Biochemist: The target is the KH-like domain of the GTPase Der from Desulforamulus reducens: KRVATADLNNLIREATQHNPPPADKHRRLKIFYATQGGVKPPTFILFVNEPEIMHFSYQRYLENKIRDTYGFKGTPIRFFLRKRE

The starting design is a 92-residue minibinder: SEEEEEESEEDKKEKRKAIRILAKALEEVKEEVDNGKFNNENMIAYLRTLLSVAPKKHKKRIRRLIREALKMSISELYEEVREVVRKIRRDQ

Where do they meet?

Structural biologist: The binder's first helix lays I21, L22 and A25 across target strands carrying T35, I45, F47 and R82, while its E28 and E32 reach the target's N-terminal segment. The second helix sets Y46, T49 and S52 against target Y33, F47 and R84. All structures and effects here come from computational prediction, not measurement.

Biochemist: What happens with S52Q, where the serine rests against target R84?

Structural biologist: Predicted binding is greatly reduced, and the binder cannot be placed reliably. There may be too little room here for a longer side chain. S52 stays.

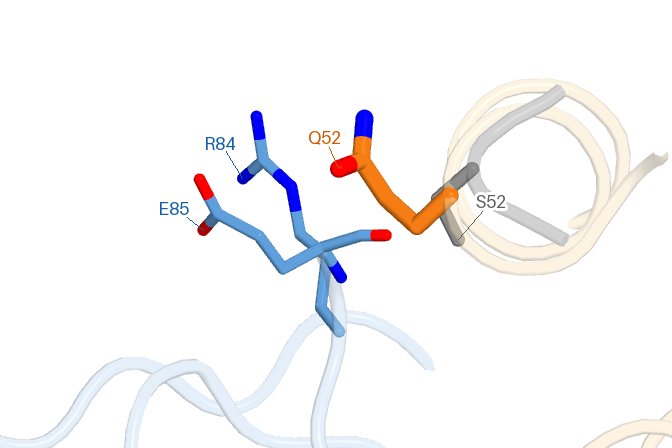
S52Q beside target R84 and E85, with the old side chain gray, the new one orange and target residues blue. Here and below, any dashes link polar atoms that lie close in one sampled model; the text follows the consensus of the predictions, so the two can differ.

Biochemist: Binder K37, in a loop, forms a salt bridge with target D7. What about K37Y?

Structural biologist: It scores about level with the start, so lysine remains. Tyrosine only grazes target A6, while binder F38 gains contact with target T5. Either that compensates or the bridge contributes little.

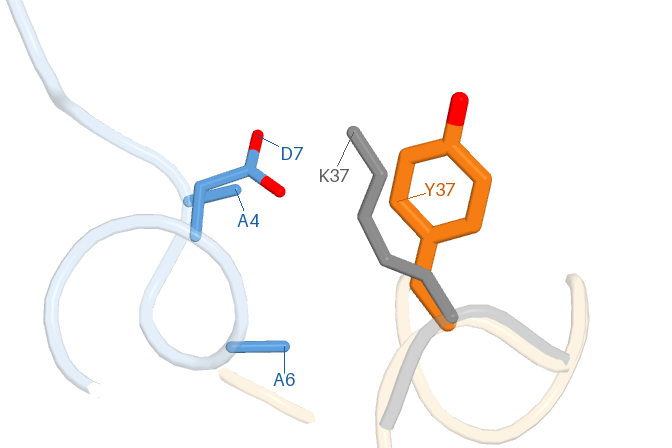
K37Y with target A4, A6 and D7.

Biochemist: In the first helix, K17 brushes target R82 and A25 sits against target T35. How does K17E/A25R fare?

Structural biologist: It scores far below the start, with no dependable binding arrangement, and is dropped. Arginine may crowd the space alanine occupies, but this variant cannot separate the two substitutions.

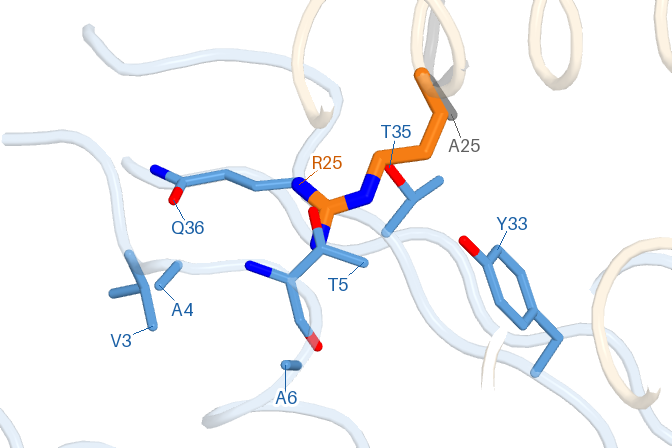
A25R overlaid on the earlier pose, near target T5, Y33 and T35.

Biochemist: And R48K, where the second helix holds a positive charge near target R84?

Structural biologist: Predicted binding is essentially unchanged, and the starting design stands. Lysine keeps the charge and makes only slight contact with R84, while binder F38 picks up target T5.

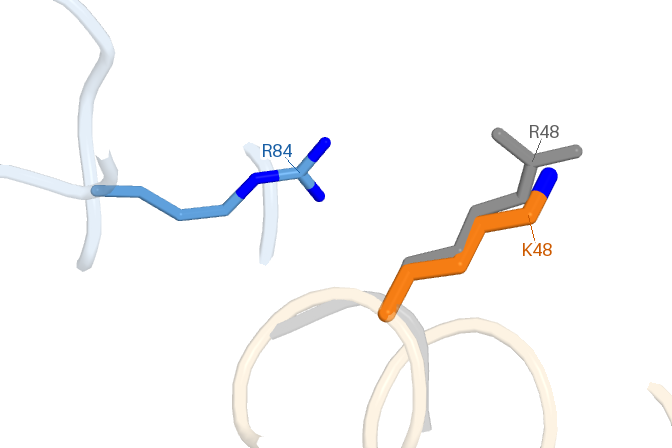
R48K beside target R84.

Biochemist: N42, on the same helix, lightly touches target A6, N10 and Y33. What does N42Y do?

Structural biologist: It gives a poorer predicted binder and is set aside. Its placement is uncertain, though a rigid aromatic ring may fit badly against the target's helix.

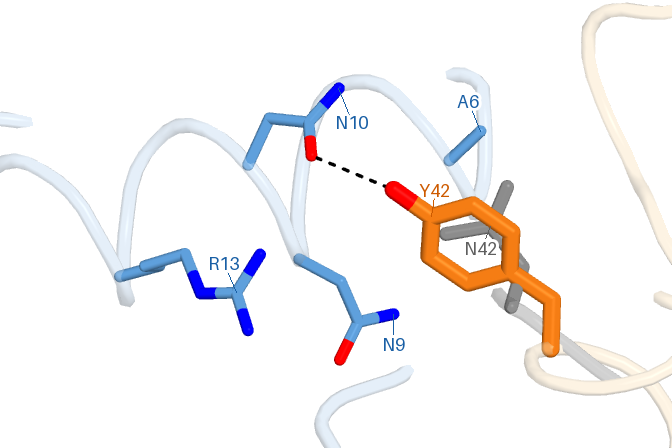
N42Y with target A6, N9, N10 and R13.

Biochemist: What about A25S/R48K, changing the alanine against target T35 and the arginine near target R84?

Structural biologist: Predicted affinity rises sharply, making this the best design so far, and both substitutions carry forward. S25 still sits against T35 and adds hydrogen bonds to target Y33 and T35, while K48 skims R84. Since R48K alone changes little, the likely cause is serine's hydroxyl, which finds polar partners with little added bulk.

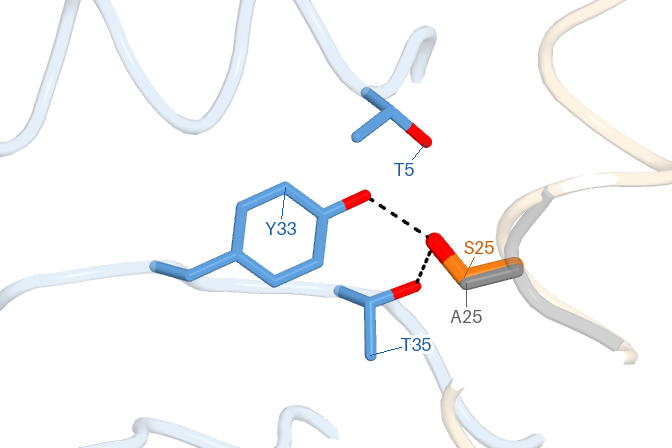
A25S with target T5, Y33 and T35.

Biochemist: In that design, N42 just reaches target A6 and N10. How does N42Q compare?

Structural biologist: The modelled interaction gets stronger, and Q42 is kept. It nestles against A6 and hydrogen-bonds to the A6 backbone and to N10, although binder S52 loses contact with target E85. One extra methylene probably brings the amide within bonding distance.

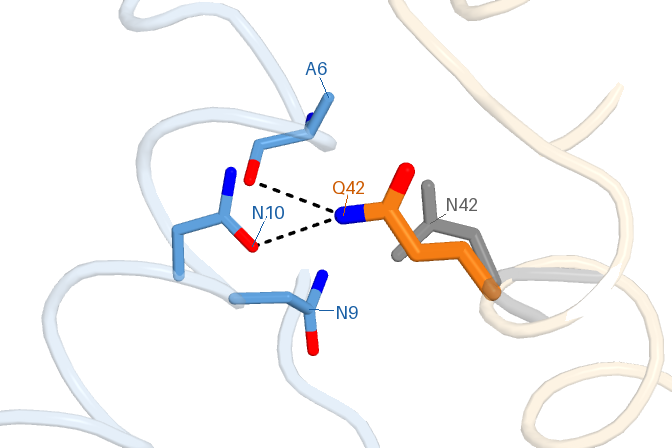
N42Q with target A6, N9 and N10.

Biochemist: Binder Y46 leans on target Y33, and binder S52 on target R84. What follows from Y46I/S52E?

Structural biologist: Predicted affinity falls steeply, no reliable pose emerges, and neither substitution is retained. Losing the aromatic contact could be responsible, as could lengthening residue 52, which would echo S52Q.

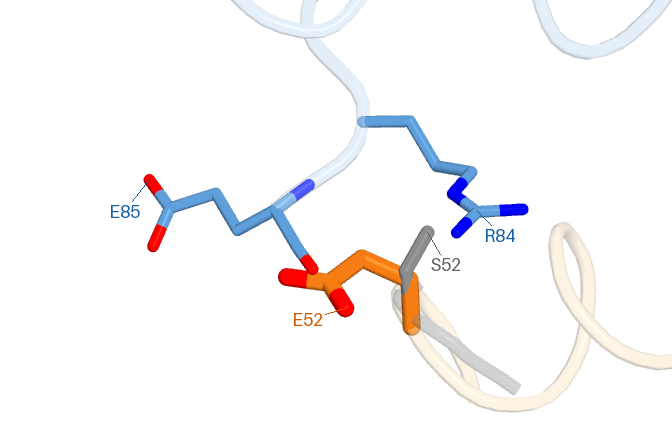
S52E overlaid on the earlier pose, beside target R84 and E85.

Biochemist: What does K37R do to the loop lysine's pairing with target D7?

Structural biologist: The variant scores below the best design so far, so K37 stays. Arginine makes only glancing contact with target A6 and D7. Tyrosine also gives up the salt bridge, without a penalty, so these contacts don't explain the decline.

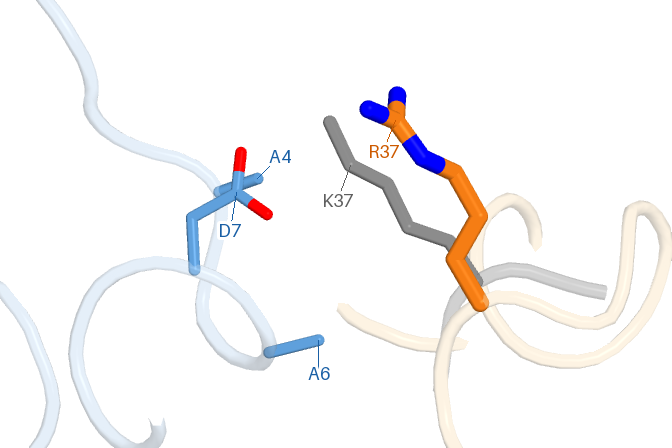
K37R with target A4, A6 and D7.

Biochemist: E14, in the first helix, has a salt bridge and a backbone hydrogen bond to target R82. What about E14R?

Structural biologist: Predicted affinity holds roughly steady, and E14 remains. Arginine preserves the backbone bond and pairs with target E85 instead. With both charges available nearby, one bridge seems to replace the other.

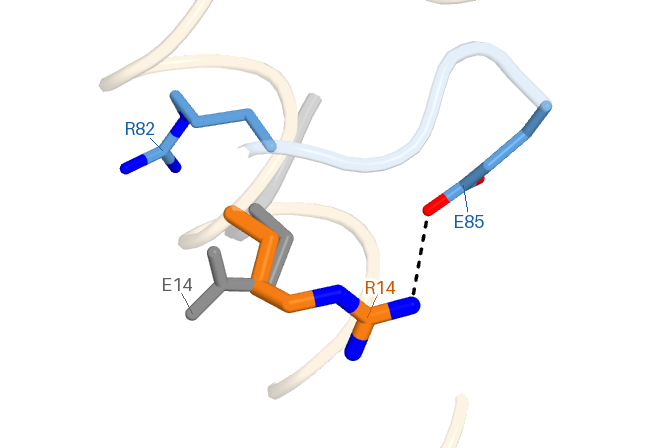
E14R with target R82 and E85.

Biochemist: And E3K, at a binder loop position with no lasting target contact?

Structural biologist: It scores much the same and is not adopted. Lysine finds no steady partner either, presumably being too far from the interface.

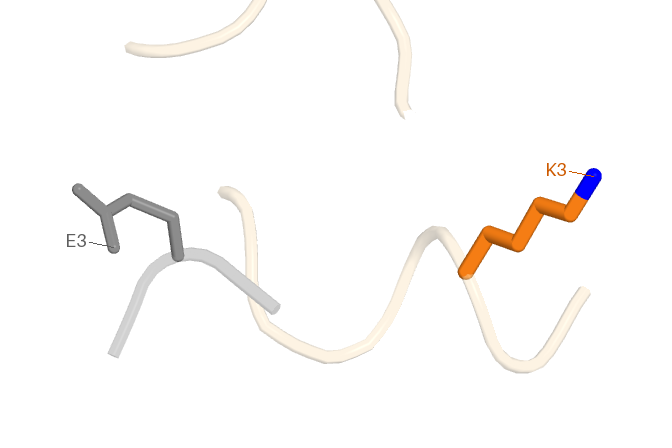
E3K with the old binder overlaid on the new pose and no target residue near enough to draw.

Biochemist: In the first helix, I21 lies against target I45, F47 and R82. Binder E32 contacts target A4 and T5 and hydrogen-bonds to the backbone of T5 and A6. How does I21S/E32L do?

Structural biologist: It is a far poorer predicted binder, with no settled placement, and is discarded. Serine offers much less hydrophobic surface, and leucine's side chain cannot accept hydrogen bonds. Either loss, or both, could account for it.

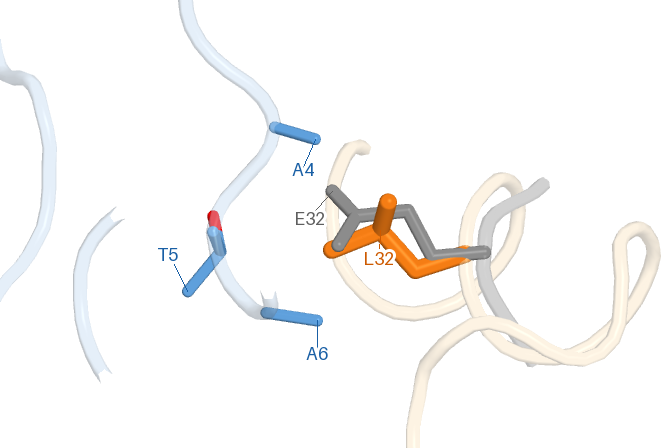
E32L overlaid on the earlier pose, with target A4, T5 and A6.

Biochemist: Binder K48 has only marginal contact with target R84. What happens with K48E?

Structural biologist: The modelled interaction is about as strong as before, so K48 stays. Glutamate does form a salt bridge with R84, but the attraction may only repay the cost of displacing water and restraining flexible side chains.

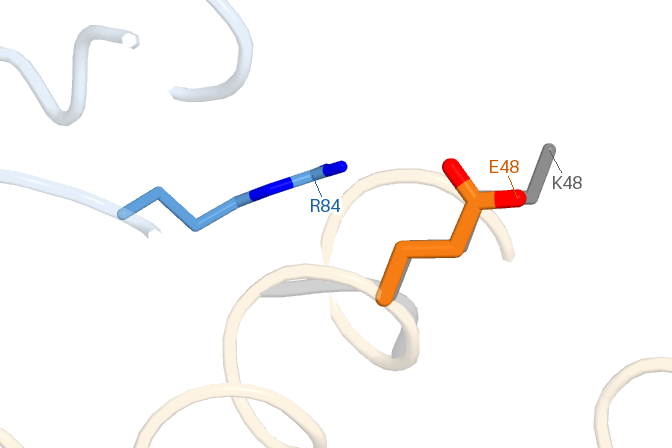
K48E beside target R84.

Biochemist: What about Y46Q, replacing the ring that meets target Y33?

Structural biologist: Predicted binding is severely reduced, and tyrosine is retained. There is no trustworthy pose to inspect, but this single substitution suggests that the ring matters, whether through contact with Y33 or by supporting the binder's own shape.

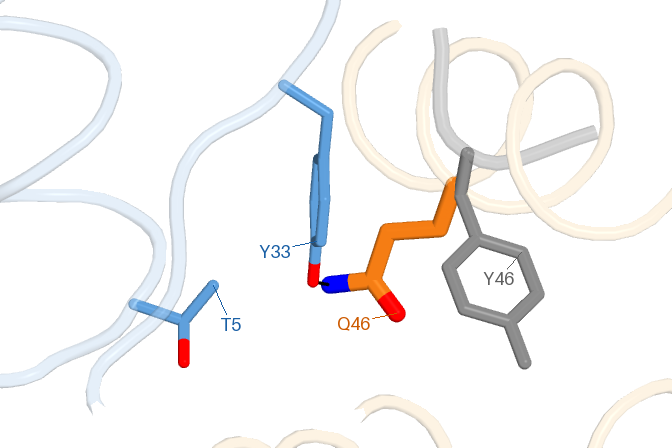
Y46Q with target T5 and Y33.

Biochemist: Binder S25 hydrogen-bonds to target Y33 and T35. What does S25A show?

Structural biologist: The modelled interaction gets much weaker, so S25 stays. Alanine still touches T35, but both hydrogen bonds vanish, and binder L22 loses its contact with target Y33. This isolates the hydroxyl and supports serine as the source of the gain from A25S/R48K.

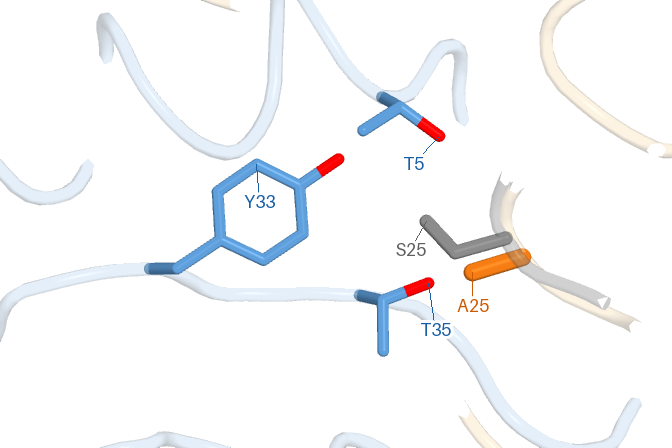
S25A with target T5, Y33 and T35.

Biochemist: A18, in the first helix, only grazes target F47 and R82. How about A18D?

Structural biologist: Predicted binding is improved, and D18 is kept. Aspartate rests against F47 and forms a salt bridge with R82. It probably helps by filling a small gap while placing a negative charge beside the arginine.

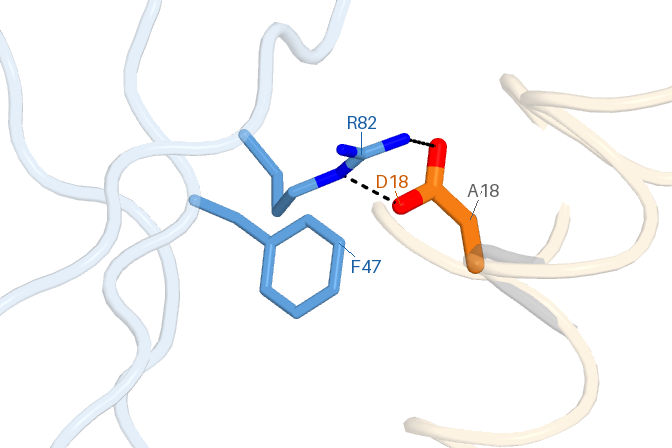
A18D with target F47 and R82.

Biochemist: Which design is best overall?

Structural biologist: The one carrying A18D/A25S/N42Q/R48K, which scores far above the start and has a confidently predicted interface. Its sequence is: SEEEEEESEEDKKEKRKDIRILAKSLEEVKEEVDNGKFNNEQMIAYLKTLLSVAPKKHKKRIRRLIREALKMSISELYEEVREVVRKIRRDQ

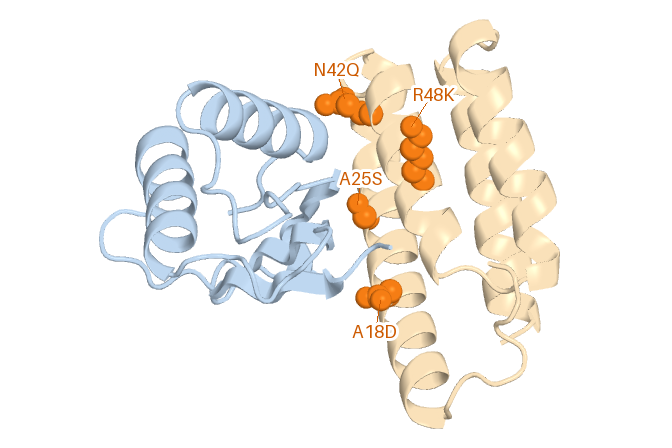
The final complex, with the target pale blue, the binder pale orange and side chains that differ from the start as orange spheres.

Biochemist: So what does this target want from a binder?

Structural biologist: The predictions favor a hydrophobic patch flanked by polar side chains of well-matched length. Binder I21, L22, Y46 and T49 cover target Y33, I45 and F47, with the most direct evidence for an aromatic ring at 46. Position 25 prefers a small hydroxyl that bonds to target Y33 and T35, position 42 a glutamine that reaches target A6 and N10, and position 18 an aspartate beside target R82. Binder E32 holds the target's backbone at T5 and A6 and looks worth keeping, though its effect is not separated from that of I21.

They disfavor a longer side chain at 52, tyrosine at 42, arginine at 37 and possibly bulk at 25. Either charge is tolerated at binder positions 14 and 48, so an added salt bridge does not by itself promise higher predicted affinity.